# Recognition of an archaeal EF1B domain by an antibody Fv

Target sequence: MAKMSIIYQINLDQEMIDQISEILKDQYDAKDVKIVEIGFGIRALQVLFILDEGYSIDELEMKLGEIEGVSSVQVIGMNRLG

Starting Fv: VH: EVQLQESGPSLVKPSQTLSLTCSVTGDSGTPNRWSWIRKFPGNKLEYMGYINFLGSISYHPSLKSRISITRDTSKNQYYLQLNSVTTEDTATYYCARGILEYWGQGTSVTVSS VL: DIVLTQSPATLSVTPGDSVSLSCRASQSVSNRLHWYQQKSHESPRLLIKYASTLLSGIPSRFSGSGSGTDFTLSINSVETEDFGMYFCQQSESSPHTFGGGTKLEIK

In silico complex, binder last:
Amino acid sequence: MAKMSIIYQINLDQEMIDQISEILKDQYDAKDVKIVEIGFGIRALQVLFILDEGYSIDELEMKLGEIEGVSSVQVIGMNRLG
Amino acid sequence: EVQLQESGPSLVKPSQTLSLTCSVTGDSGTPNRWSWIRKFPGNKLEYMGYINFLGSISYHPSLKSRISITRDTSKNQYYLQLNSVTTEDTATYYCARGILEYWGQGTSVTVSS
Amino acid sequence: DIVLTQSPATLSVTPGDSVSLSCRASQSVSNRLHWYQQKSHESPRLLIKYASTLLSGIPSRFSGSGSGTDFTLSINSVETEDFGMYFCQQSESSPHTFGGGTKLEIK
């Protein structure tokens, strides 16, 4: 089955960066979570998922936005794998 | 309160397929990971694999050729199938949620002629 | 596979003693190391997640420390209910793996 890689950028409460990073890896099965500087001392997360092609990117985006402490989620990269 | 309970046969003959069910109650339905773990005689634990909220799976490499983890989200049930069992598969089997903060009671399975 | 080596294999103590249990990983697992207790005829119970975070409802006499490859579970003033098996587990790399366990028993 063909797979996709997708990277979301997640803006979030700064005090929750470590907690949300671990939720993403352990509960949401994120394959990689990186902390990135986005300016003025503010950090965000860039999160990699590997999805089967049939999965809804928009539904995952919505689920990520429901995490307490997350203020916004946006897709910043996608690639087909295969 | 989240509760998980394993069910299935307690005795399986060699070369047959072991099939177990994890029934879940009290779960909020938030995205999560659902795992199967087994404990061998002698207190050795093995993480067999998991299925996540998107239906994606990860299996222990030593089991990959004969394991299947599936789900029915409408029933809140998760399934383990292990093909071609041998006596080495005799163990207590558990299902667990997330980072393994909730475990079922475990079900003892003996593989014997 | 990441191998987790727990030591000692058996630790015999009297209630009231303070103890430390070791878990060493064959390669870095960052802070993705978790500790479980399993008493006879019970399912494992998560005590400590992410090396040092105590789960709600776990007595404060339990604590965890370490990162990377060397981790410790500490129990201050062991109580009779604490005897049983203790396992570490890593979730950094697939396959996720458990240590061989430490048996905490009454002296």

The target was the guanine nucleotide exchange domain-containing protein of translation elongation factor EF1B (beta/delta subunit) from a Micrarchaeota archaeon. The site joined a largely polar helical stretch (E22, K25, D26, Q27 and Y28) and the adjoining loop residue D29 to a more hydrophobic surface around Y55 and L60, edged by K63. VH spanned both regions, while VL faced E22, K25 and D26.

Binder residues carry the prefix VH or VL, and the rest belong to the target. Numbering is sequential along each chain and follows no antibody scheme. Every structure and binding outcome here was computed rather than measured.

## Step 1. VL R32K

VL R32, in CDR-L1, lay against K25 despite their like charges. Mutation to lysine left predicted affinity about where it was, and the starting Fv remained the running best. The lysine hydrogen-bonded to the backbone of K31, and VL E92 gained a backbone hydrogen bond with that residue, but VH Y50 lost touch with D29. These gains and losses may have cancelled.

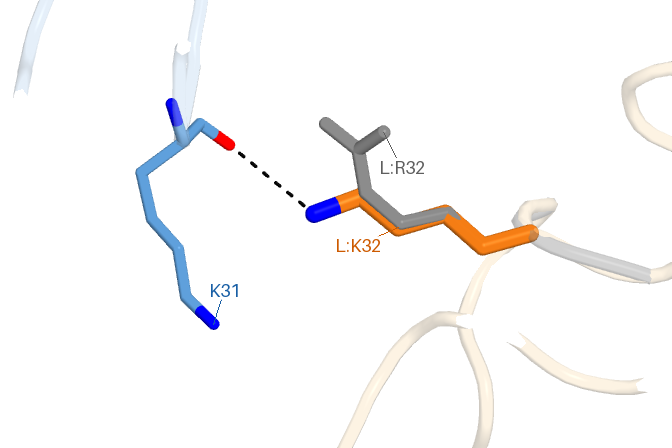
VL R32K near target K31, with the old binder laid onto the new pose, the old side chain gray, the new one orange and the target blue. Throughout, dashed lines are the polar contacts of just the one model drawn; the text counts only contacts that most of the models share.

## Step 2. VH L54E and VL S91D

VH L54, in CDR-H2, rested against Y55, and VL S91, in CDR-L3, hydrogen-bonded to D26. The predicted effect of making both acidic was severely detrimental, and no reliable binding mode emerged. One carboxylate would have met a hydrophobic surface and the other an aspartate, so either could have been responsible.

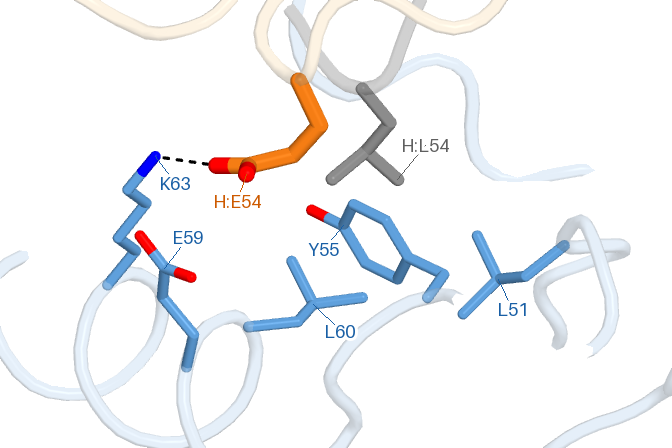
VH L54E with target L51, Y55, E59, L60 and K63.

## Step 3. VH G55D and VH I99W

VH G55, in CDR-H2, only grazed Y55, while VH I99, in CDR-H3, leaned on D26. The variant with aspartate and tryptophan in their places was predicted to associate far less readily than the running best. Its position on the target was uncertain. Lost glycine flexibility and crowding by the indole were both plausible causes.

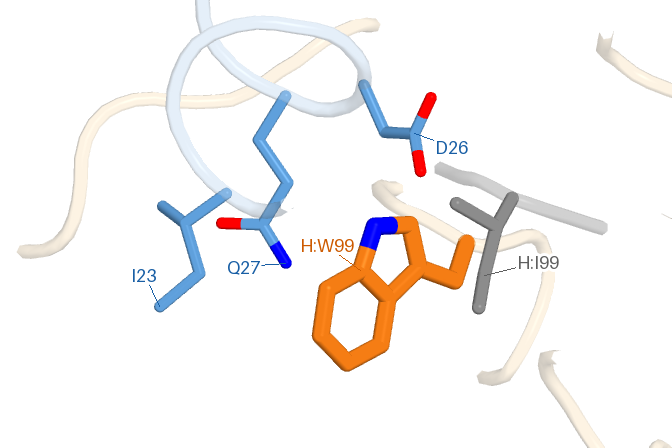
VH I99W with target I23, D26 and Q27.

## Step 4. VH Y50R

VH Y50, in CDR-H2, lay against D29 and hydrogen-bonded to it. Arginine brought no appreciable change in predicted binding and was not kept. It formed a salt bridge with D29, while VH R33 pressed closer to that aspartate and VH P31 gained a backbone hydrogen bond with Q27. One polar partner for D29 had apparently been traded for another of similar worth.

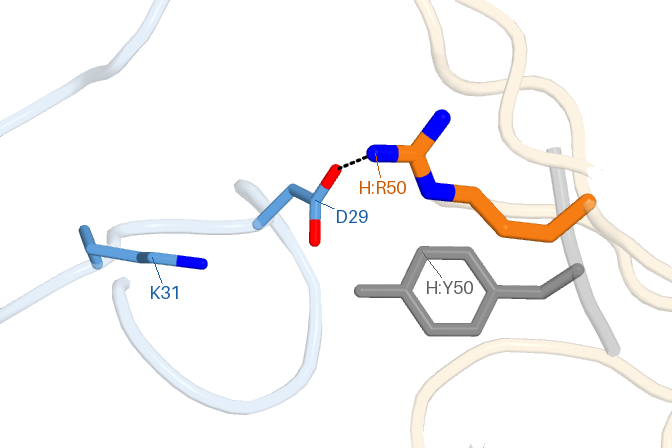
VH Y50R with target D29 and K31.

## Step 5. VH F53H and VL R32K

VH F53, in CDR-H2, nestled against Y28 and L60, and VL R32 lay beside K25. Once they became histidine and lysine, the modelled interaction was badly undermined, leaving no dependable pose. Since VL R32K alone had been neutral, suspicion fell on the histidine, whose smaller, polar ring probably suited this hydrophobic surface poorly.

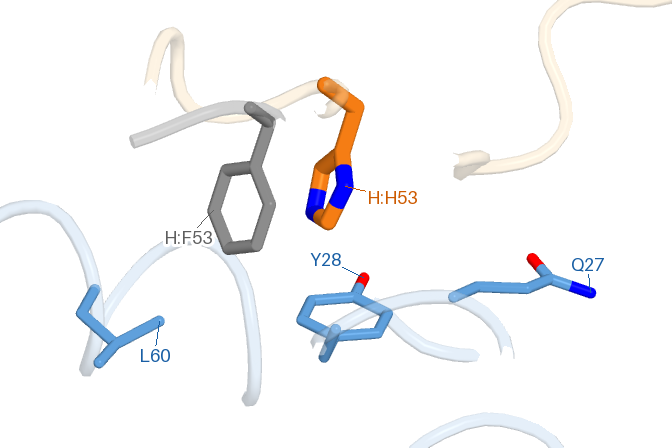
VH F53H with target Q27, Y28 and L60.

## Step 6. VH N32S and VL N31S

VH N32, in CDR-H1, brushed Q27, and VL N31, in CDR-L1, hydrogen-bonded to E22. With serine at both positions, the complex was predicted to be far looser than with the running best. VH S32 still brushed Q27, but VL S31 made no lasting contact. Losing the bond to E22 may have contributed, though the contacts hardly explained so large a drop.

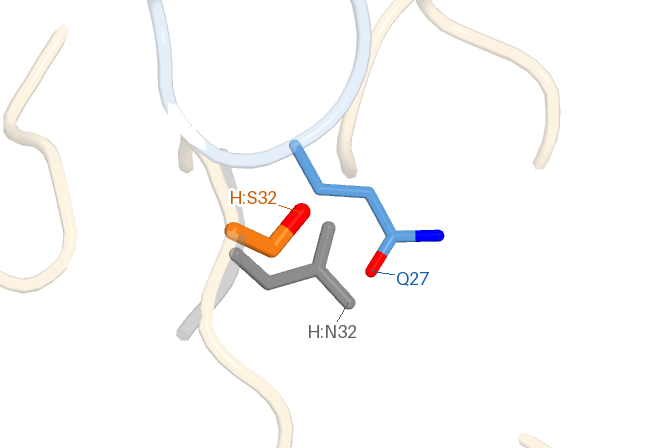
VH N32S beside target Q27.

## Step 7. VH P31S and VH R33T

In CDR-H1, VH P31 sat against Y28 and K63. VH R33 lay along D26, hydrogen-bonded to its backbone and formed a salt bridge with D29. Serine and threonine at these positions weakened predicted affinity greatly. VH S31 held only Y28, and VH T33 merely skimmed Q27 and D29. A short, neutral side chain could not reproduce the arginine's reach or charge, though loss of the proline may also have mattered.

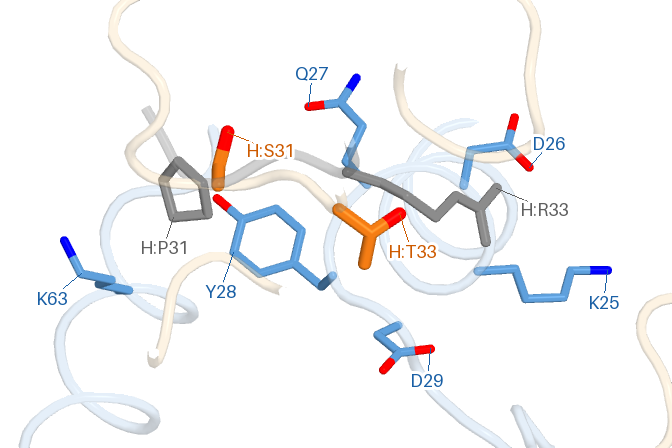
VH R33T and VH P31S with target K25, D26, Q27, Y28, D29 and K63.

## Step 8. VL E92D

VL E92, in CDR-L3, formed a salt bridge with K25. The effect of shortening it to aspartate was predicted to be neutral, and the running best stood. The aspartate had no persistent partner on the target, suggesting that the bridge had been worth little, as is common for ion pairs exposed to water.

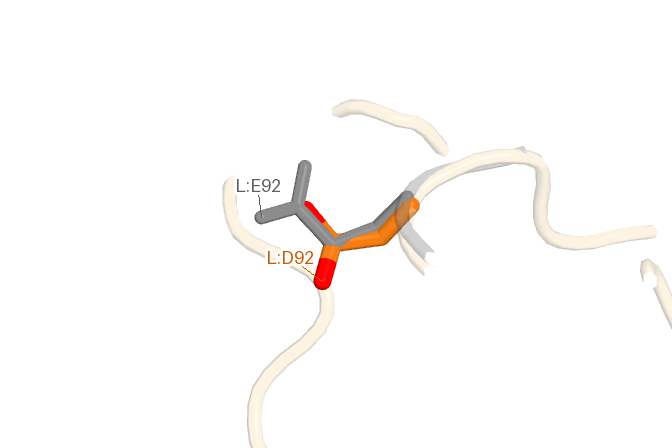
VL E92D, with the old binder laid onto the new pose and no target residue close enough to draw.

## Step 9. VH L54V and VL Y50H

VH L54 touched Y55, while VL Y50, in CDR-L2, lay against E22 and hydrogen-bonded to D26. The valine and histidine variant was expected to associate about as readily as the running best and was set aside. Valine still met Y55, and histidine stayed against E22 while hydrogen-bonding to both E22 and D26. Each seemed to preserve its predecessor's role.

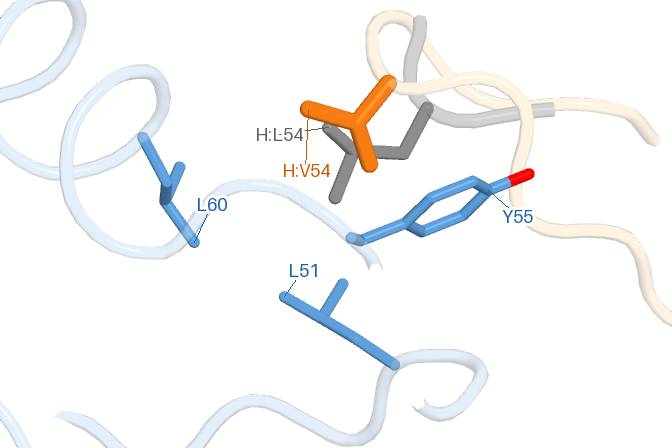
VH L54V with target L51, Y55 and L60.

## Step 10. VL N31R and VL R32Y

VL N31, the hydrogen-bond partner of E22, became arginine, and VL R32, beside K25, became tyrosine. Predicted binding was essentially unchanged, so neither was retained. VL R31 formed a salt bridge with E22, and VL Y32 lay against K25 without the like-charge pairing. These apparently better charge matches brought no net benefit, perhaps because water screened them.

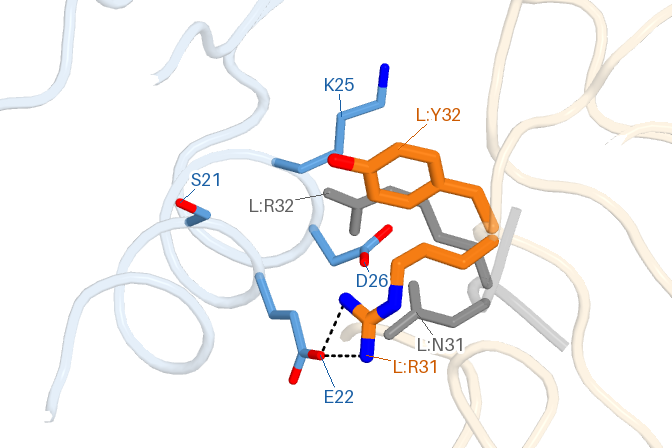
VL R32Y and VL N31R with target S21, E22, K25 and D26.

## Step 11. VL Y50V

VL Y50 lay against E22 and hydrogen-bonded to D26. Once it was replaced by valine, the predicted interaction was strengthened, and this variant became the running best. Valine made only glancing contact with either acid, while VH R33 settled against D29.

Removing the ring may have let the target seat itself better, something the histidine of step 9, which still engaged both acids, might not have allowed. Consistent with a shift, VL R32 now formed a salt bridge with D26, and VH L54 reached L51 and L60.

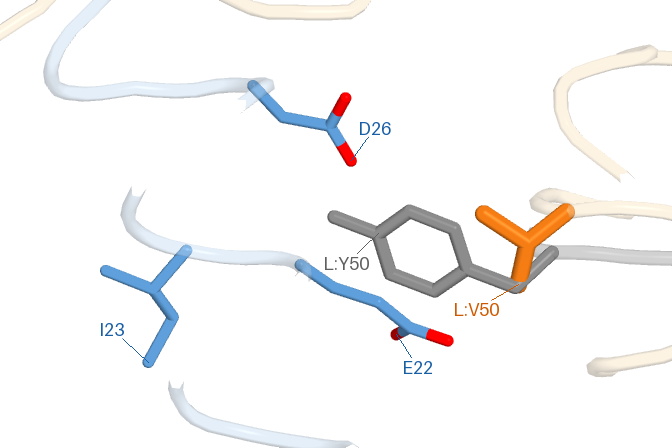
VL Y50V with target E22, I23 and D26.

## Step 12. VL R32K

In the new running best, VL R32 lay against K25 and paired with D26. With lysine there, the complex was predicted to be much looser. The lysine found no stable contact, and although VL K49 gained a salt bridge with D26, VH R33 lost its hydrogen bond to the D26 backbone. The mutation that had been neutral in step 1 was probably costly now because the arginine had acquired a role that charge alone could not fill.

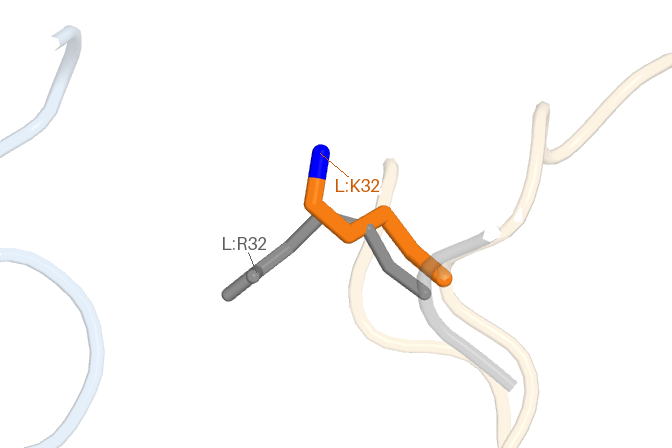
VL R32K, with the old binder laid onto the new pose and no target residue near enough to appear.

## Step 13. VH L54I and VH G98R

VH L54 fitted against L51, Y55 and L60, whereas VH G98, in CDR-H3, scarcely met D26. Isoleucine and arginine in their places sharply weakened predicted affinity, and no convincing complex was obtained. Arginine may have found no room where glycine had been, or the branching of isoleucine may have spoiled the hydrophobic fit.

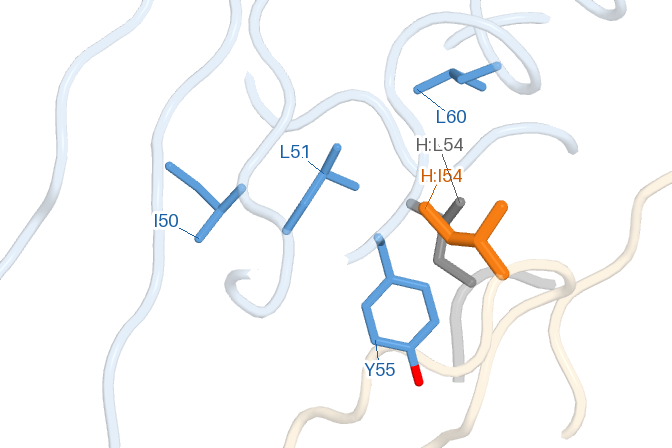
VH L54I with target I50, L51, Y55 and L60.

## Step 14. VH Y50F

VH Y50 now hydrogen-bonded to both D29 and K31 while resting against D29. The predicted effect of phenylalanine was detrimental. The ring stayed against D29, but the hydrogen bonds vanished with the hydroxyl. Together with the tolerated arginine of step 4, this suggested that the position benefited from a polar group able to engage D29.

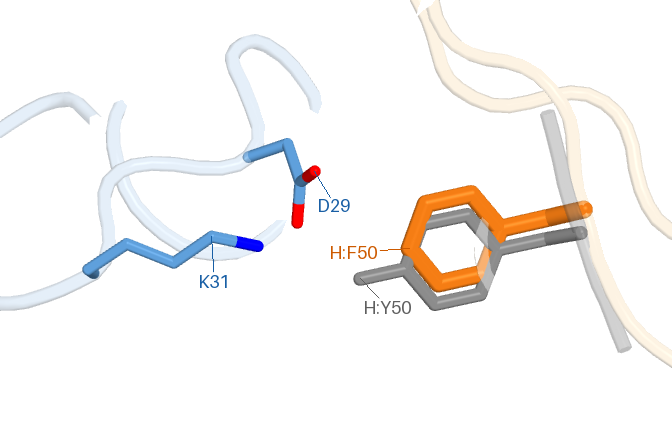
VH Y50F with target D29 and K31.

## Step 15. VH P31M

VH P31 sat against Y28 and K63. The methionine variant was predicted to associate far less readily than the running best and could not be placed with confidence. Proline's compact ring and constrained backbone may have shaped CDR-H1 in a way that a long, flexible side chain could not.

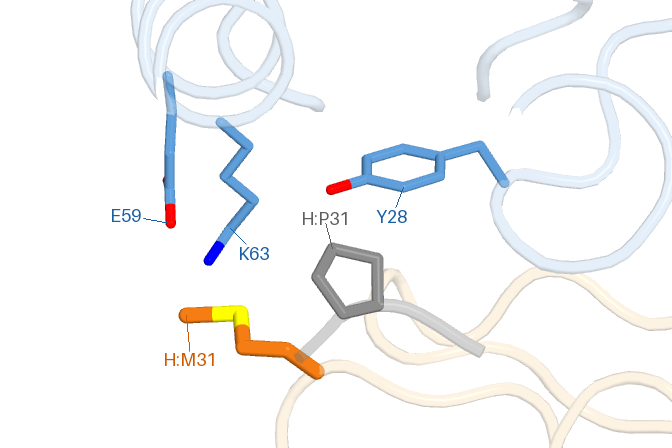
VH P31M laid onto the earlier design's pose, with target Y28, E59 and K63.

## Step 16. VH F53Q

VH F53, in contact with Y28, L60 and K63, was changed to glutamine. The outcome was a steep decline in predicted binding, with no well-defined pose. As with histidine in step 5, a polar side chain seemed a poor substitute for a phenyl ring on this surface.

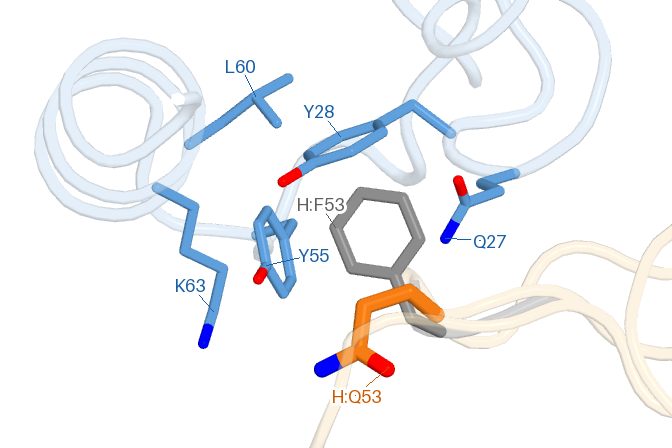
VH F53Q laid onto the earlier design's pose, with target Q27, Y28, Y55, L60 and K63.

## Step 17. VH T30Q and VH N32A

In CDR-H1, VH T30 grazed Q27 and VH N32 now rested against it. Once they became glutamine and alanine, the predicted interaction was strengthened, and both mutations entered the running best. Each new residue touched Q27 only lightly, but VH P31 gained contact with Q27, VH F53 with Y55 and VH L54 with F49. The benefit therefore seemed indirect, perhaps a closer seating of the VH loops, and could not be assigned to either mutation alone.

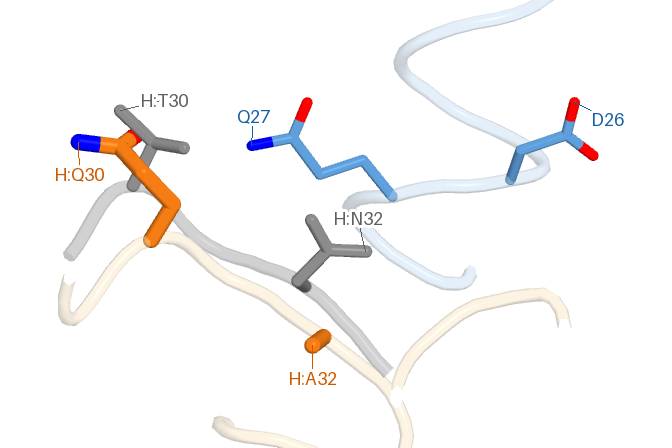
VH N32A and VH T30Q with target D26 and Q27.

## Step 18. VH R33Y and VH L54N

VH R33 now hydrogen-bonded to the backbone of K25 and lay against D29 in a salt bridge. VH L54 met F49, L51, Y55 and L60 and made a backbone-to-backbone hydrogen bond with D52. With tyrosine and asparagine in their places, the complex was predicted to be far looser, and its geometry was unresolved. The pair removed both a charged anchor and a hydrophobic one, and either loss might have sufficed.

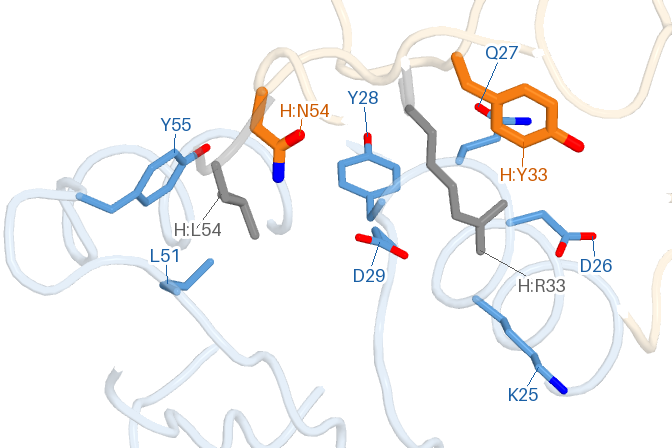
VH L54N and VH R33Y with target K25, D26, Q27, Y28, D29, L51 and Y55.

## What the target wanted from a binder

The best design was that of step 17, carrying VL Y50V, VH T30Q and VH N32A. It was predicted to bind far better than the starting Fv, with a confidently modelled interface.

Final Fv: VH: EVQLQESGPSLVKPSQTLSLTCSVTGDSGQPARWSWIRKFPGNKLEYMGYINFLGSISYHPSLKSRISITRDTSKNQYYLQLNSVTTEDTATYYCARGILEYWGQGTSVTVSS VL: DIVLTQSPATLSVTPGDSVSLSCRASQSVSNRLHWYQQKSHESPRLLIKVASTLLSGIPSRFSGSGSGTDFTLSINSVETEDFGMYFCQQSESSPHTFGGGTKLEIK

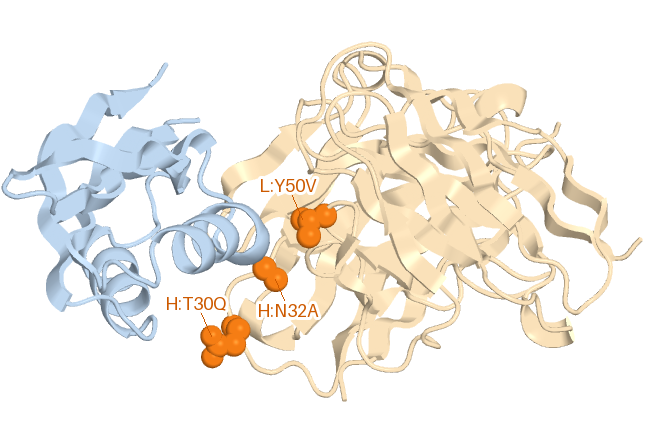
The final complex, with the target pale blue, the binder pale orange and side chains that differ from the start as orange spheres.

The predictions favored an interface carried mainly by VH. The hydrophobic surface called for a nonpolar aromatic ring at VH F53, against Y28, Y55 and L60, and an aliphatic side chain at VH L54, reaching F49 and L51 as well. Compact VH P31 fitted against Q27 and Y28, while VH G55 and VH S56 added hydrogen bonds with K3 and the backbone of I50.

The acidic residues were best served by well-placed donors and cations. D29 engaged VH R33, VH N52 and the hydroxyl of VH Y50. D26 lay against VH I99 and paired with VL R32, where arginine was preferred to lysine once VL V50 was present. Smaller side chains were favored at VL position 50 and, in company with VH Q30, at VH position 32.

The clearest things to avoid were polar replacements for VH F53, methionine for VH P31 and loss of the VH Y50 hydroxyl. Paired mutations also cautioned against replacing VH R33, making VH L54 polar, enlarging the CDR-H3 residues or placing an acid beside D26. New salt bridges alone did not raise predicted affinity, and both gains came with mutations that loosened a local contact while contacts elsewhere grew closer.